# Reading an antibody interface on a helix-turn-helix regulator

## The starting pose

The target is a helix-turn-helix transcriptional regulator from Synechococcales, possibly one domain of a longer protein. The binder is an antibody Fv, one heavy-chain and one light-chain variable domain, numbered sequentially along each chain.

Target sequence: MPSLLPSLVTSPTELVSTAERVSPAEQRVLEHLRQGLSNKAIAAVLVLSHRTVESHVSSLLAKTGCGNRSQLLLWALGER

Starting design: VH: EVQLQESGPGLVQPSQSLSITCTVSGFSHKKYFDHWVRQSPGKGLEWLGVIASKGKTVYNAAFISRLSISKDNSKSQVFFKMNSLQTNDTAIYFCVRELRGSTGFGYWGQGTLVTVSA VL: DVLMTQTPLSLPVSLGDQASISCRSSQTLLDDNGNQNLEWYLQKPGQSPKLLIYKASNRFSGVPDRFSGSGSGTDFTLKISRVEAADLGVYYCFQRLGLPFTFGGGTKLEIK

In silico complex, binder last:
Amino acid sequence: MPSLLPSLVTSPTELVSTAERVSPAEQRVLEHLRQGLSNKAIAAVLVLSHRTVESHVSSLLAKTGCGNRSQLLLWALGER
Amino acid sequence: EVQLQESGPGLVQPSQSLSITCTVSGFSHKKYFDHWVRQSPGKGLEWLGVIASKGKTVYNAAFISRLSISKDNSKSQVFFKMNSLQTNDTAIYFCVRELRGSTGFGYWGQGTLVTVSA
Amino acid sequence: DVLMTQTPLSLPVSLGDQASISCRSSQTLLDDNGNQNLEWYLQKPGQSPKLLIYKASNRFSGVPDRFSGSGSGTDFTLKISRVEAADLGVYYCFQRLGLPFTFGGGTKLEIK
């Protein structure tokens, strides 16, 4: 049970402070979301269930403070 | 309490460029997206584009070849520039602030009428 | 582009009546997370549009509860339970699912 810690790793770009809590899995979803892909298409590309991608998008909305998917898309394109 | 006000030229000749300045006042702790919308008799309300907090823009594809949105955060201003105007670009132009976390276009300027006529 | 069609174009009412305005989209506005990406705006004469409803059914801050939004997928309705003079103007639906974001053509609420 390791853990720890390591989150030396943050997102690979300069993001706002909330982006430091974006997990690696969420970051991969975010990269495809900025390309305009649906959750189903993202799930296919990442080899994840549709439900798992839904969970990641919901977590991203909460972490970024976006009120809907369109705001999350705009946020992702701004590389915040 | 957020207030937006557009300042534009009023009258523009065909083939010329349009520049509008949106000045934003009032206090907000939230991040935001600044949109541009126009209203014309022929096409009603049209979404034109948006500038995000970091300065990246997303444009309506129908306008992308002639539209540029920019901003100056130190002056609380957003700038709208559209090239190659024609008479069907006659419209009221609005700047709109959408607060992140709140959904929907909550804060609109009063609009500025731009007439394109020879 | 998503086409937004509103009916009726004009809706004459008496004050105190219930009013019902329809918006139909050419594509579903339900996103993969279960949200309906539809908003309603009111534009009074000489004014800019004002947000009434977001996500199809949620009232924006300060909007009276006589305004209610409903519907899903491609069919949406705005209801006003008791029309007041302040409610007169043009109502627009607006989709936020896909770029470019698009408005309906409007429904004018006016006195008989």
């Amino acid at each position: 049970m390791p853990s720890l810690l390591p989150s030396l790793v943050t997102s690979p770009t300069e993001l706002v402070s909330t982006a430091e809590r974006v997990s690696p899995a969420e970051q991969r979803v975010l990269e495809h979301l900025r390309q305009g892909l649906s959750n189903k298409a993202i799930a296919a590309v990442l080899v994840l269930s549709h439900r798992t991608v839904e969970s990641h998008v919901s977590s991203l909305l909460a972490k970024t403070g976006c009120g809907n998917r369109s705001q999350l898309l705009l946020w992702a394109l701004g590389e915040r | 309490e957020v207030q937006l006000q557009e300042s534009g030229p009023g009258l523009v000749q065909p083939s010329q460029s349009l520049s509008i300045t949106c000045t934003v006042s009032g206090f907000s702790h939230k991040k935001y997206f600044d949109h541009w919308v126009r209203q014309s008799p022929g096409k009603g309300l049209e979404w034109l584009g948006v500038i995000a907090s970091k300065g990246k823009t997303v444009y309506n594809a129908a306008f992308i070849s002639r539209l540029s949105i920019s901003k100056d955060n130190s002056k609380s201003q957003v700038f709208f520039k559209m090239n190659s105007l024609q008479t069907n670009d006659t419209a009221i132009y609005f700047c709109v602030r959408e607060l992140r976390g709140s959904t929907g276009f909550g804060y609109w300027g009063q609009g500025t009428l731009v007439t394109v006529s020879a | 582009d998503v086409l937004m069609t509103q009916t009726p174009l004009s809706l004459p009412v008496s004050l105190g009546d219930q009013a019902s305005i329809s918006c139909r989209s050419s594509q579903t506005l339900l996103d993969d997370n279960g949200n309906q990406n539809l908003e309603w705006y009111l534009q009074k004469p000489g004014q800019s549009p004002k947000l009434l409803i977001y996500k199809a059914s949620n009232r924006f801050s300060g909007v009276p509860d006589r305004f209610s939004g409903s519907g899903s997928g491609t069919d949406f309705t705005l209801k006003i339970s008791r029309v007041e003079a302040a409610d007169l103007g043009v109502y627009y639906c607006f989709q936020r699912l896909g770029l470019p974001f698009t408005f309906g053509g409007g429904t004018k609420l006016e006195i008989k």

All structures and outcomes here were computed with a structure prediction model, and none has been tested by experiment.

In the starting model, the heavy chain covered the target's last helix. Heavy-chain F33, in H1, sat against target Q71, L74 and W75, while V58, in H2, lay on L77. The H3 loop ran along the target's T64 to Q71 stretch: E98 hydrogen-bonded Q71, R100 reached the backbone of T64, and G101 paired backbone to backbone with G65. The light chain took the other side. Its D32 and N33, in L1, held target N39, R96 hydrogen-bonded S70, and L99 rested on L73.

## H1, H3 and the light-chain edge

The first round joined heavy-chain F33L to light-chain R96L. The pair was predicted to impair binding, so the starting design remained the current lead. F33 had stacked against target Q71, L74 and W75, and R96 had hydrogen-bonded S70. The variant could not be placed reliably, so its new contacts are unknown. One likely factor is that leucine cannot make R96's polar contact.

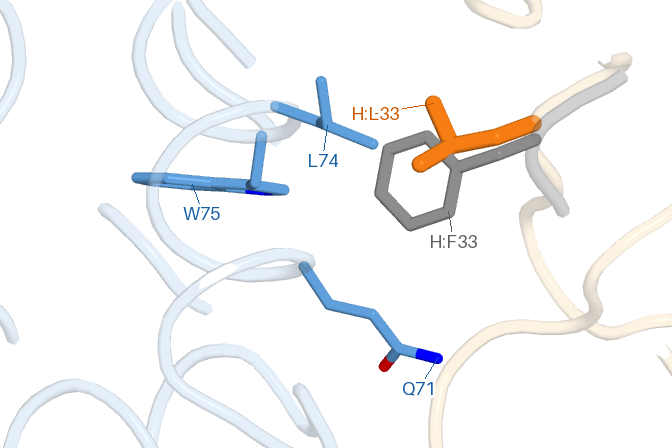
Heavy-chain F33L laid onto the earlier design's pose, near target Q71, L74 and W75 (old side chain gray, new one orange, target residues blue). These views use one predicted model apiece and draw its polar contacts as dashes; the description keeps to bonds found in a majority of the models.

Round two combined heavy-chain G101D with light-chain F101L. It underperformed the current lead in silico and was not kept. Heavy-chain G101, in H3, bonded through its backbone to target G65 and Q71; light-chain F101, in L3, lay against S70. The model gave no dependable position for either replacement. Glycine has no side chain, so even aspartate may have crowded that close backbone contact.

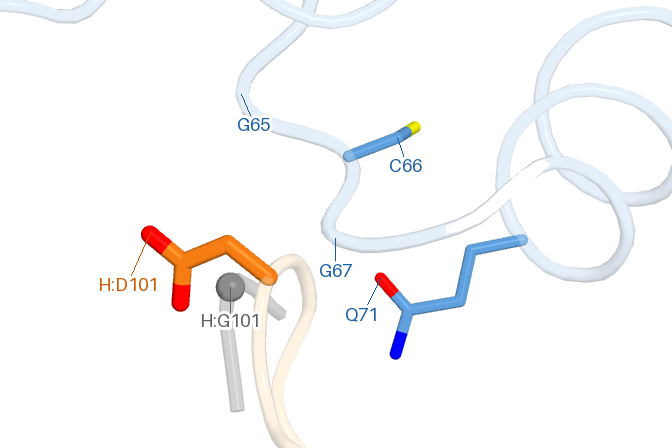
Heavy-chain G101D beside target G65, C66, G67 and Q71.

In round three, heavy-chain R100S and G101Y changed neighboring H3 residues. The modelled interface deteriorated, and the current lead stood. R100 had hydrogen-bonded the backbone of target T64 and covered G65, C66 and W75. Serine is much smaller and tyrosine much larger than the residues they replaced, so a poorer fit is plausible, though the two effects cannot be separated.

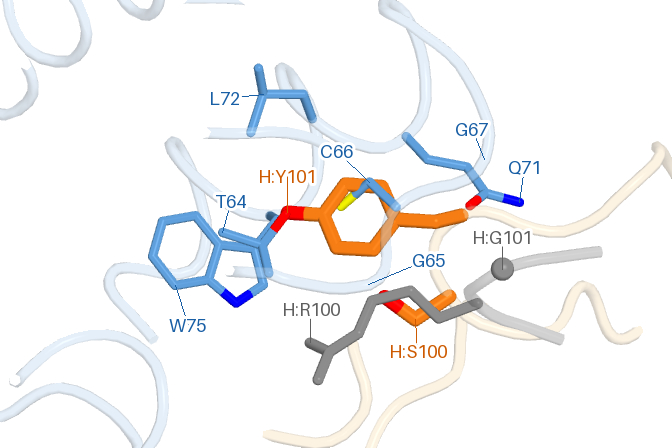
Heavy-chain R100S and G101Y laid onto the earlier design's pose, near target T64, G65, C66, G67, Q71, L72 and W75.

Round four moved to the light chain with D32T and R96Q. This was expected to hurt binding, and neither mutation was carried forward. D32 had used its side chain to hydrogen-bond the backbone of target N39, and R96 had bonded S70. Both replacements stay polar but give up a charge, which may have weakened these contacts; the uncertain pose cannot confirm it.

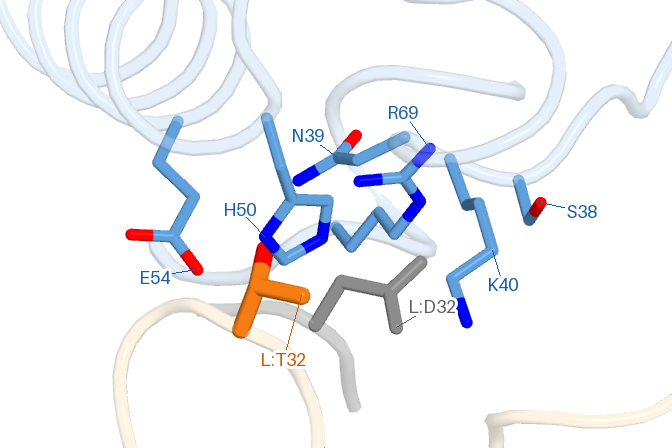
Light-chain D32T laid onto the earlier design's pose, near target S38, N39, K40, H50, E54 and R69.

Round five rewrote three adjacent heavy-chain H3 residues: R100F, G101E and S102Y. It brought a predicted loss, and the current lead was unchanged. The originals included two backbone partners of target Q71, G101 and S102. All three replacements are bulky, so crowding is a reasonable inference, but no single mutation can be blamed.

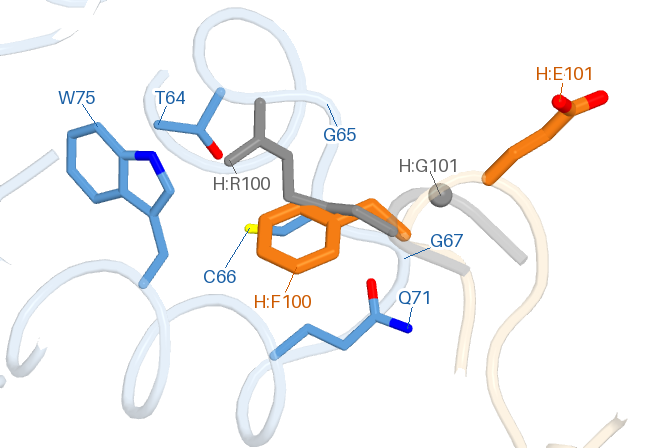
Heavy-chain R100F and G101E laid onto the earlier design's pose, near target T64, G65, C66, G67, Q71 and W75.

## H3 and H2 along the last helix

Round six tested heavy-chain L99R and T103S with light-chain L99Y. The modelled interface stayed about level, so the current lead was retained. Heavy-chain R99 lost its backbone hydrogen bond to target Q71 and only grazed that residue, while S103 lost T103's slight contacts. Light-chain Y99 kept its place on L73 and added a hydrogen bond to the backbone of S70. These gains and losses may simply have offset each other.

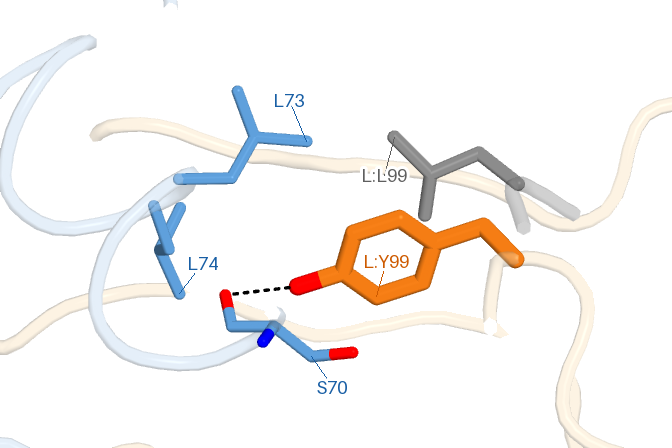
Light-chain L99Y near target S70, L73 and L74.

Round seven changed one residue, heavy-chain R100N. It was predicted to impair binding and was set aside. Because nothing else changed, this loss belongs to the swap itself. R100 had touched target T64, G65, C66 and W75; asparagine is shorter and uncharged, and probably could not cover the same ground.

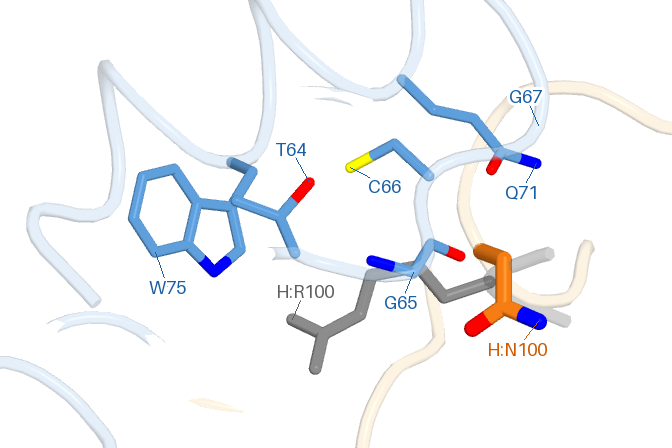
Heavy-chain R100N laid onto the earlier design's pose, near target T64, G65, C66, G67, Q71 and W75.

Round eight was another single mutation, heavy-chain A52L in H2. It was predicted to improve binding and became the current lead. A52 had made only slight contact with target G78, whereas L52 settled firmly against it. F33 gave up its contact with W75 in the same model. The larger hydrophobic side chain probably buried more of the helix surface.

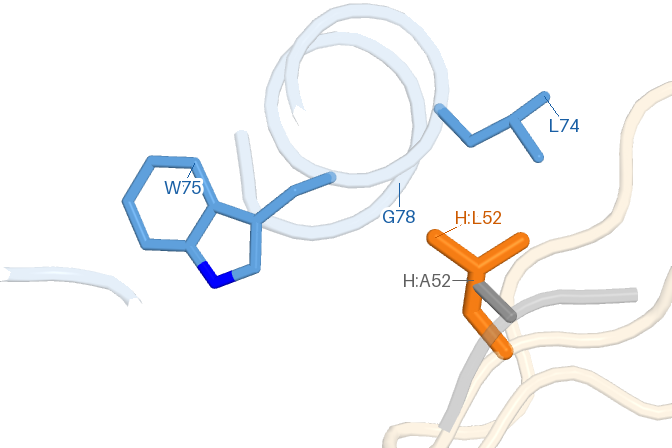
Heavy-chain A52L near target L74, W75 and G78.

Round nine put heavy-chain V58M and G101Y onto that lead. The result was a large predicted loss, and both were dropped. V58 had rested on target L74 and L77, and G101 had kept its backbone bonds to G65 and Q71. Methionine is also hydrophobic, so a change of polarity at position 58 does not explain the drop. The extra bulk of the two side chains might, but the pose was too uncertain to show it.

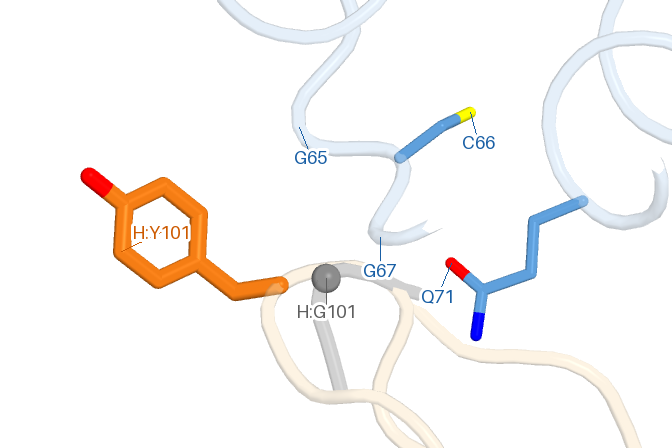
Heavy-chain G101Y beside target G65, C66, G67 and Q71.

Round ten combined heavy-chain G101V and T103D with light-chain D31S. It underperformed in silico, leaving the current lead in place. T103 had lain against target G67 and N68, while D31 had only brushed R69. Valine is small, yet it still adds a side chain where glycine had none, which may be enough to disturb the loop. The other two mutations could have contributed as well.

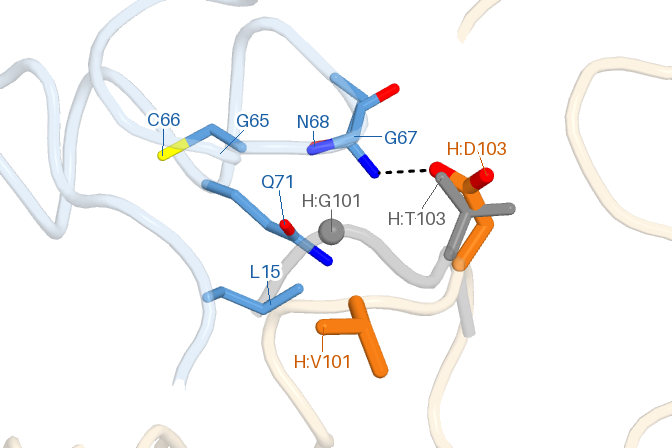
Heavy-chain T103D and G101V near target L15, G65, C66, G67, N68 and Q71.

## L1 and the tip of H3

Round eleven carried heavy-chain S53A with light-chain D31Y and N37D. The modelled interface improved, and all three mutations entered the current lead. A53 lost S53's hydrogen bond to target E79, and light-chain N33 lost its bond to N39. In exchange, Y31 lay against R69, and D37, where N37 had touched nothing steadily, contacted N68 and hydrogen-bonded S70. The new light-chain contacts probably outweighed the losses, with tyrosine offering R69 a broader surface than aspartate.

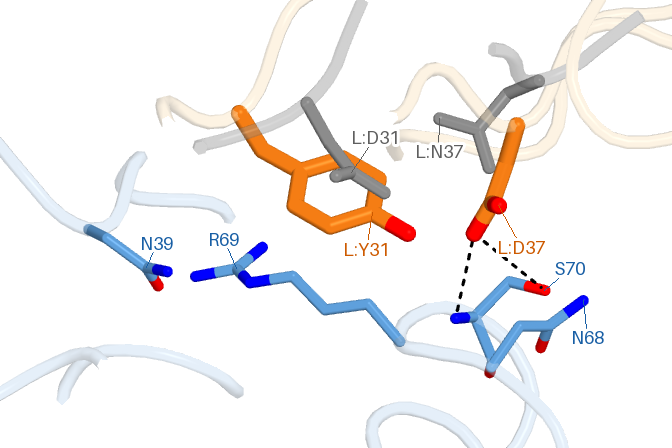
Light-chain N37D and D31Y near target N39, N68, R69 and S70.

Round twelve paired heavy-chain R100I with light-chain R96N. It outperformed the current lead in silico and replaced it. R100 gave up its hydrogen bond to the backbone of target T64 and its contact with G65, but I100 stayed against C66. N96 kept R96's contact with S70. Elsewhere, L52 moved from G78 to L74 and L77. A compact hydrophobic residue may suit C66 better than small polar ones do, although R96N shares any credit.

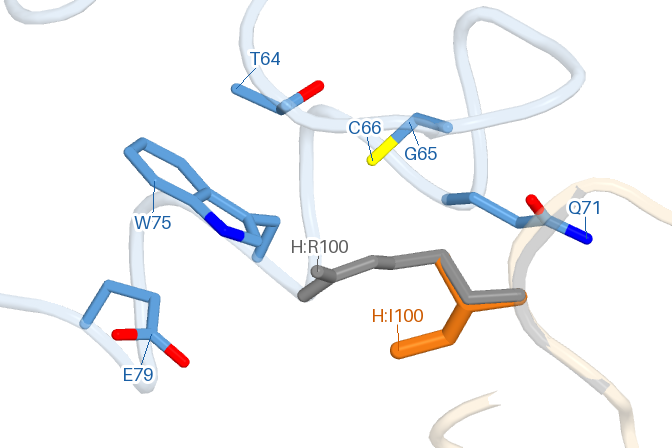
Heavy-chain R100I near target T64, G65, C66, Q71, W75 and E79.

Round thirteen introduced heavy-chain S102P and T103G with light-chain L97Y. It was predicted to impair binding severely, and the current lead held. The whole pose shifted. P102 lost S102's backbone hydrogen bond to target Q71, G103 made only glancing contacts, and Y97 barely met S38. F33 also left W75. Proline constrains the backbone, which may have contributed, but three mutations arrived together.

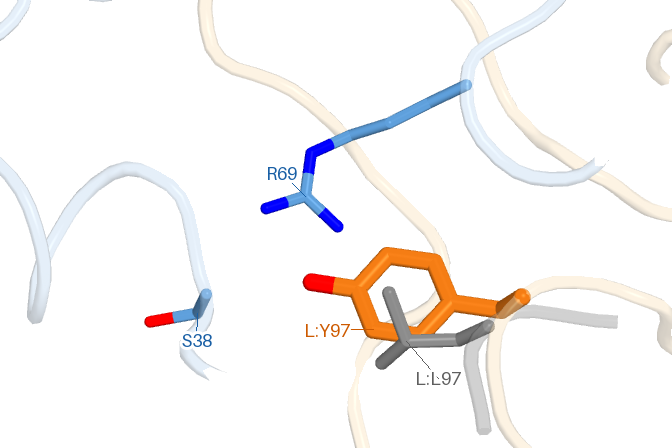
Light-chain L97Y near target S38 and R69.

Round fourteen kept T103G and L97Y but put heavy-chain K31R in place of S102P. Again the predicted loss was large, and nothing was carried forward. R31 gained a hydrogen bond to the backbone of target T64, while Y97 found no steady partner. In L1, Y31 and D32 lost their hydrogen bonds to N39. These contacts do not fully explain so large a drop, and T103G and L97Y cannot be told apart as causes.

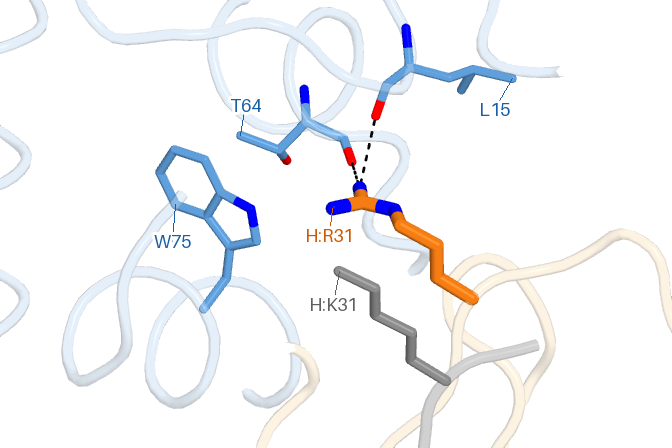
Heavy-chain K31R near target L15, T64 and W75.

## H2 and L3 on either side of the helix

Round fifteen joined heavy-chain K56R to light-chain F101L. The pair was predicted to improve binding and became the current lead. R56 kept K56's hydrogen bond to the backbone of target L77 and now lay on L77 itself, despite sitting near the like-charged R34 and R80. L101 gave up F101's contact with L74 and merely grazed S70. Heavy-chain V50 gained L74, and light-chain Y31 gained L61. Arginine's larger side chain may have helped cover L77.

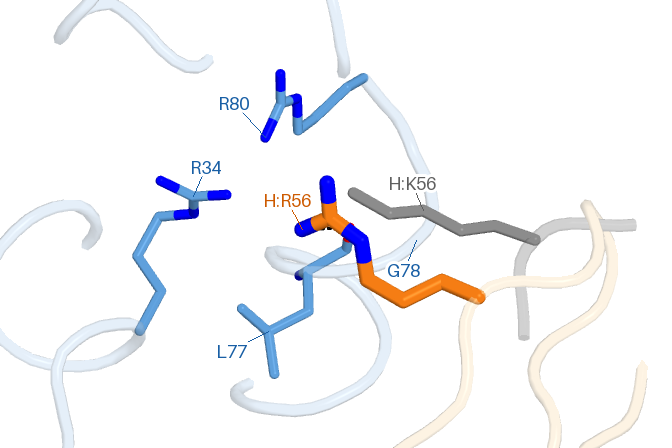
Heavy-chain K56R near target R34, L77, G78 and R80.

Round sixteen brought heavy-chain K31R and E98S together with light-chain L97Y. The modelled interface was essentially unchanged, so the current lead stayed. S98 lost E98's hydrogen bond to target Q71, whereas R31 bonded the backbone of T64. Y97 contacted S38 and R69 and hydrogen-bonded the backbone of N39. Tyrosine's added polar contact may have compensated for what serine gave up.

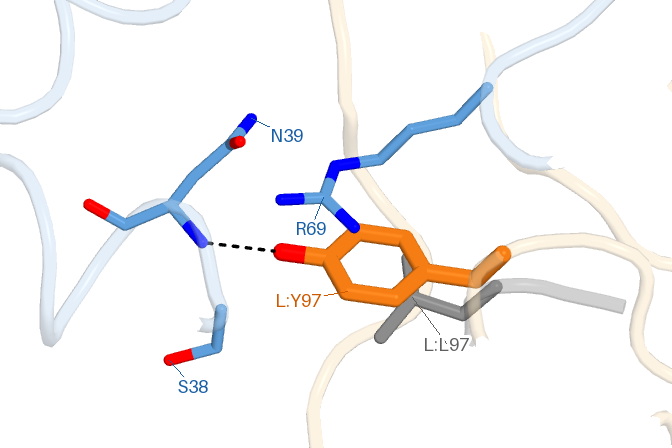
Light-chain L97Y near target S38, N39 and R69.

Round seventeen tried heavy-chain K54Q with light-chain N96H and L99K. It produced a large predicted loss and was discarded. Q54 gained a hydrogen bond to target E79, but H96 lost N96's backbone bonds to S70, and K99 left L73 for L77 as the pose shifted. A charged lysine is a poor replacement for leucine on a hydrophobic patch, which may be part of the reason.

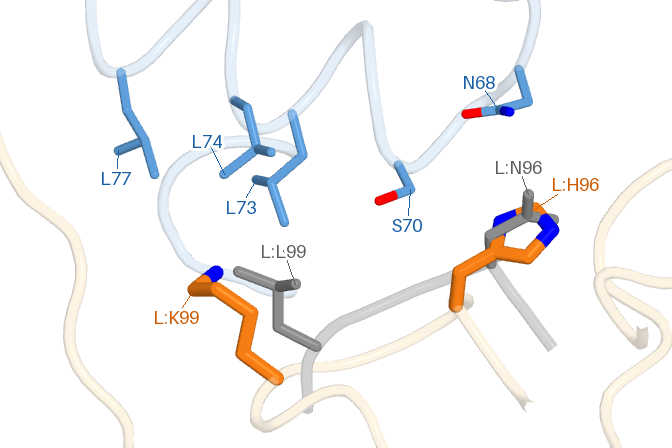
Light-chain N96H and L99K near target N68, S70, L73, L74 and L77.

Round eighteen combined heavy-chain K31R with light-chain Q36N and L97Y. It was predicted to improve binding, and all three joined the current lead. R31 now formed a salt bridge with target E79, where K31 had made no steady contact. Y97 held S38, R69 and the backbone of N39, while position 36 touched nothing steadily before or after. The pairing of opposite charges at E79 is a likely contributor, though not an isolated one.

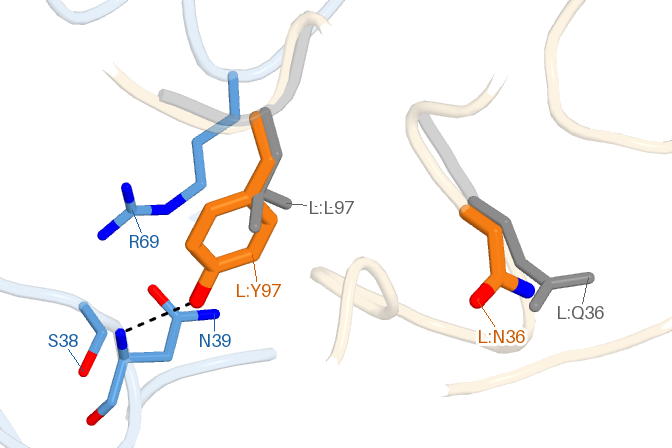
Light-chain L97Y and Q36N near target S38, N39 and R69.

## The complete interface

That last lead was the best design overall, with a large predicted gain over the start and a confidently modelled interface.

Final design: VH: EVQLQESGPGLVQPSQSLSITCTVSGFSHKRYFDHWVRQSPGKGLEWLGVILAKGRTVYNAAFISRLSISKDNSKSQVFFKMNSLQTNDTAIYFCVRELIGSTGFGYWGQGTLVTVSA VL: DVLMTQTPLSLPVSLGDQASISCRSSQTLLYDNGNNDLEWYLQKPGQSPKLLIYKASNRFSGVPDRFSGSGSGTDFTLKISRVEAADLGVYYCFQNYGLPLTFGGGTKLEIK

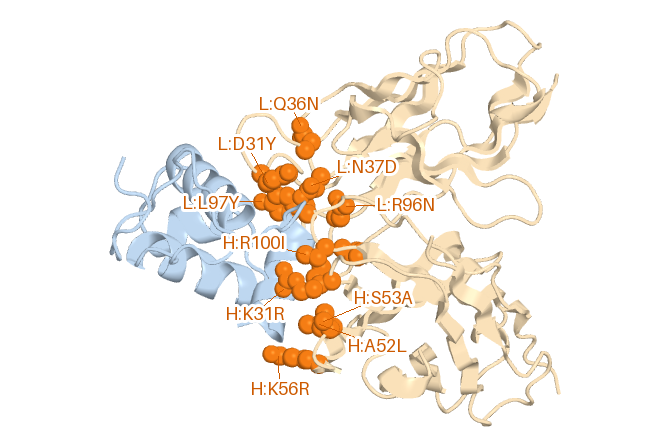
The whole final complex, with the target pale blue, the binder pale orange, and the side chains that differ from the start shown as orange spheres.

## What this target wants from a binder

The predictions favor a hydrophobic heavy-chain surface over target L74 and L77, supplied by F33, V50, L52 and V58. A52L has the clearest support, having been tested alone. Nearby, R56 covers L77, and R31 can pair with the acidic E79, although K31R gained only in one of its three combinations.

In H3, the predictions favor leaving G101 as glycine: every replacement lost, though always alongside other mutations. Position 100 did poorly with asparagine alone and well with isoleucine in a pair, which points tentatively to a compact hydrophobic residue facing C66. S102 is best left alone, since both rounds that changed it lost. At T103, serine was tolerated in a level round, while aspartate and glycine appeared only in losing ones. E98 bonds Q71, but its loss was offset in one mixture.

On the light chain, the favored pattern is Y31 against L61 and R69, D37 near N68 and R69, and N96 bonded through its backbone to S70. Y97 can reach S38, N39 and R69, but its value depended on its companions. L99 suits L73; tyrosine was tolerated there, and lysine came with a large loss. Above all, the predictions advise against side chains at G101 and charge against L73.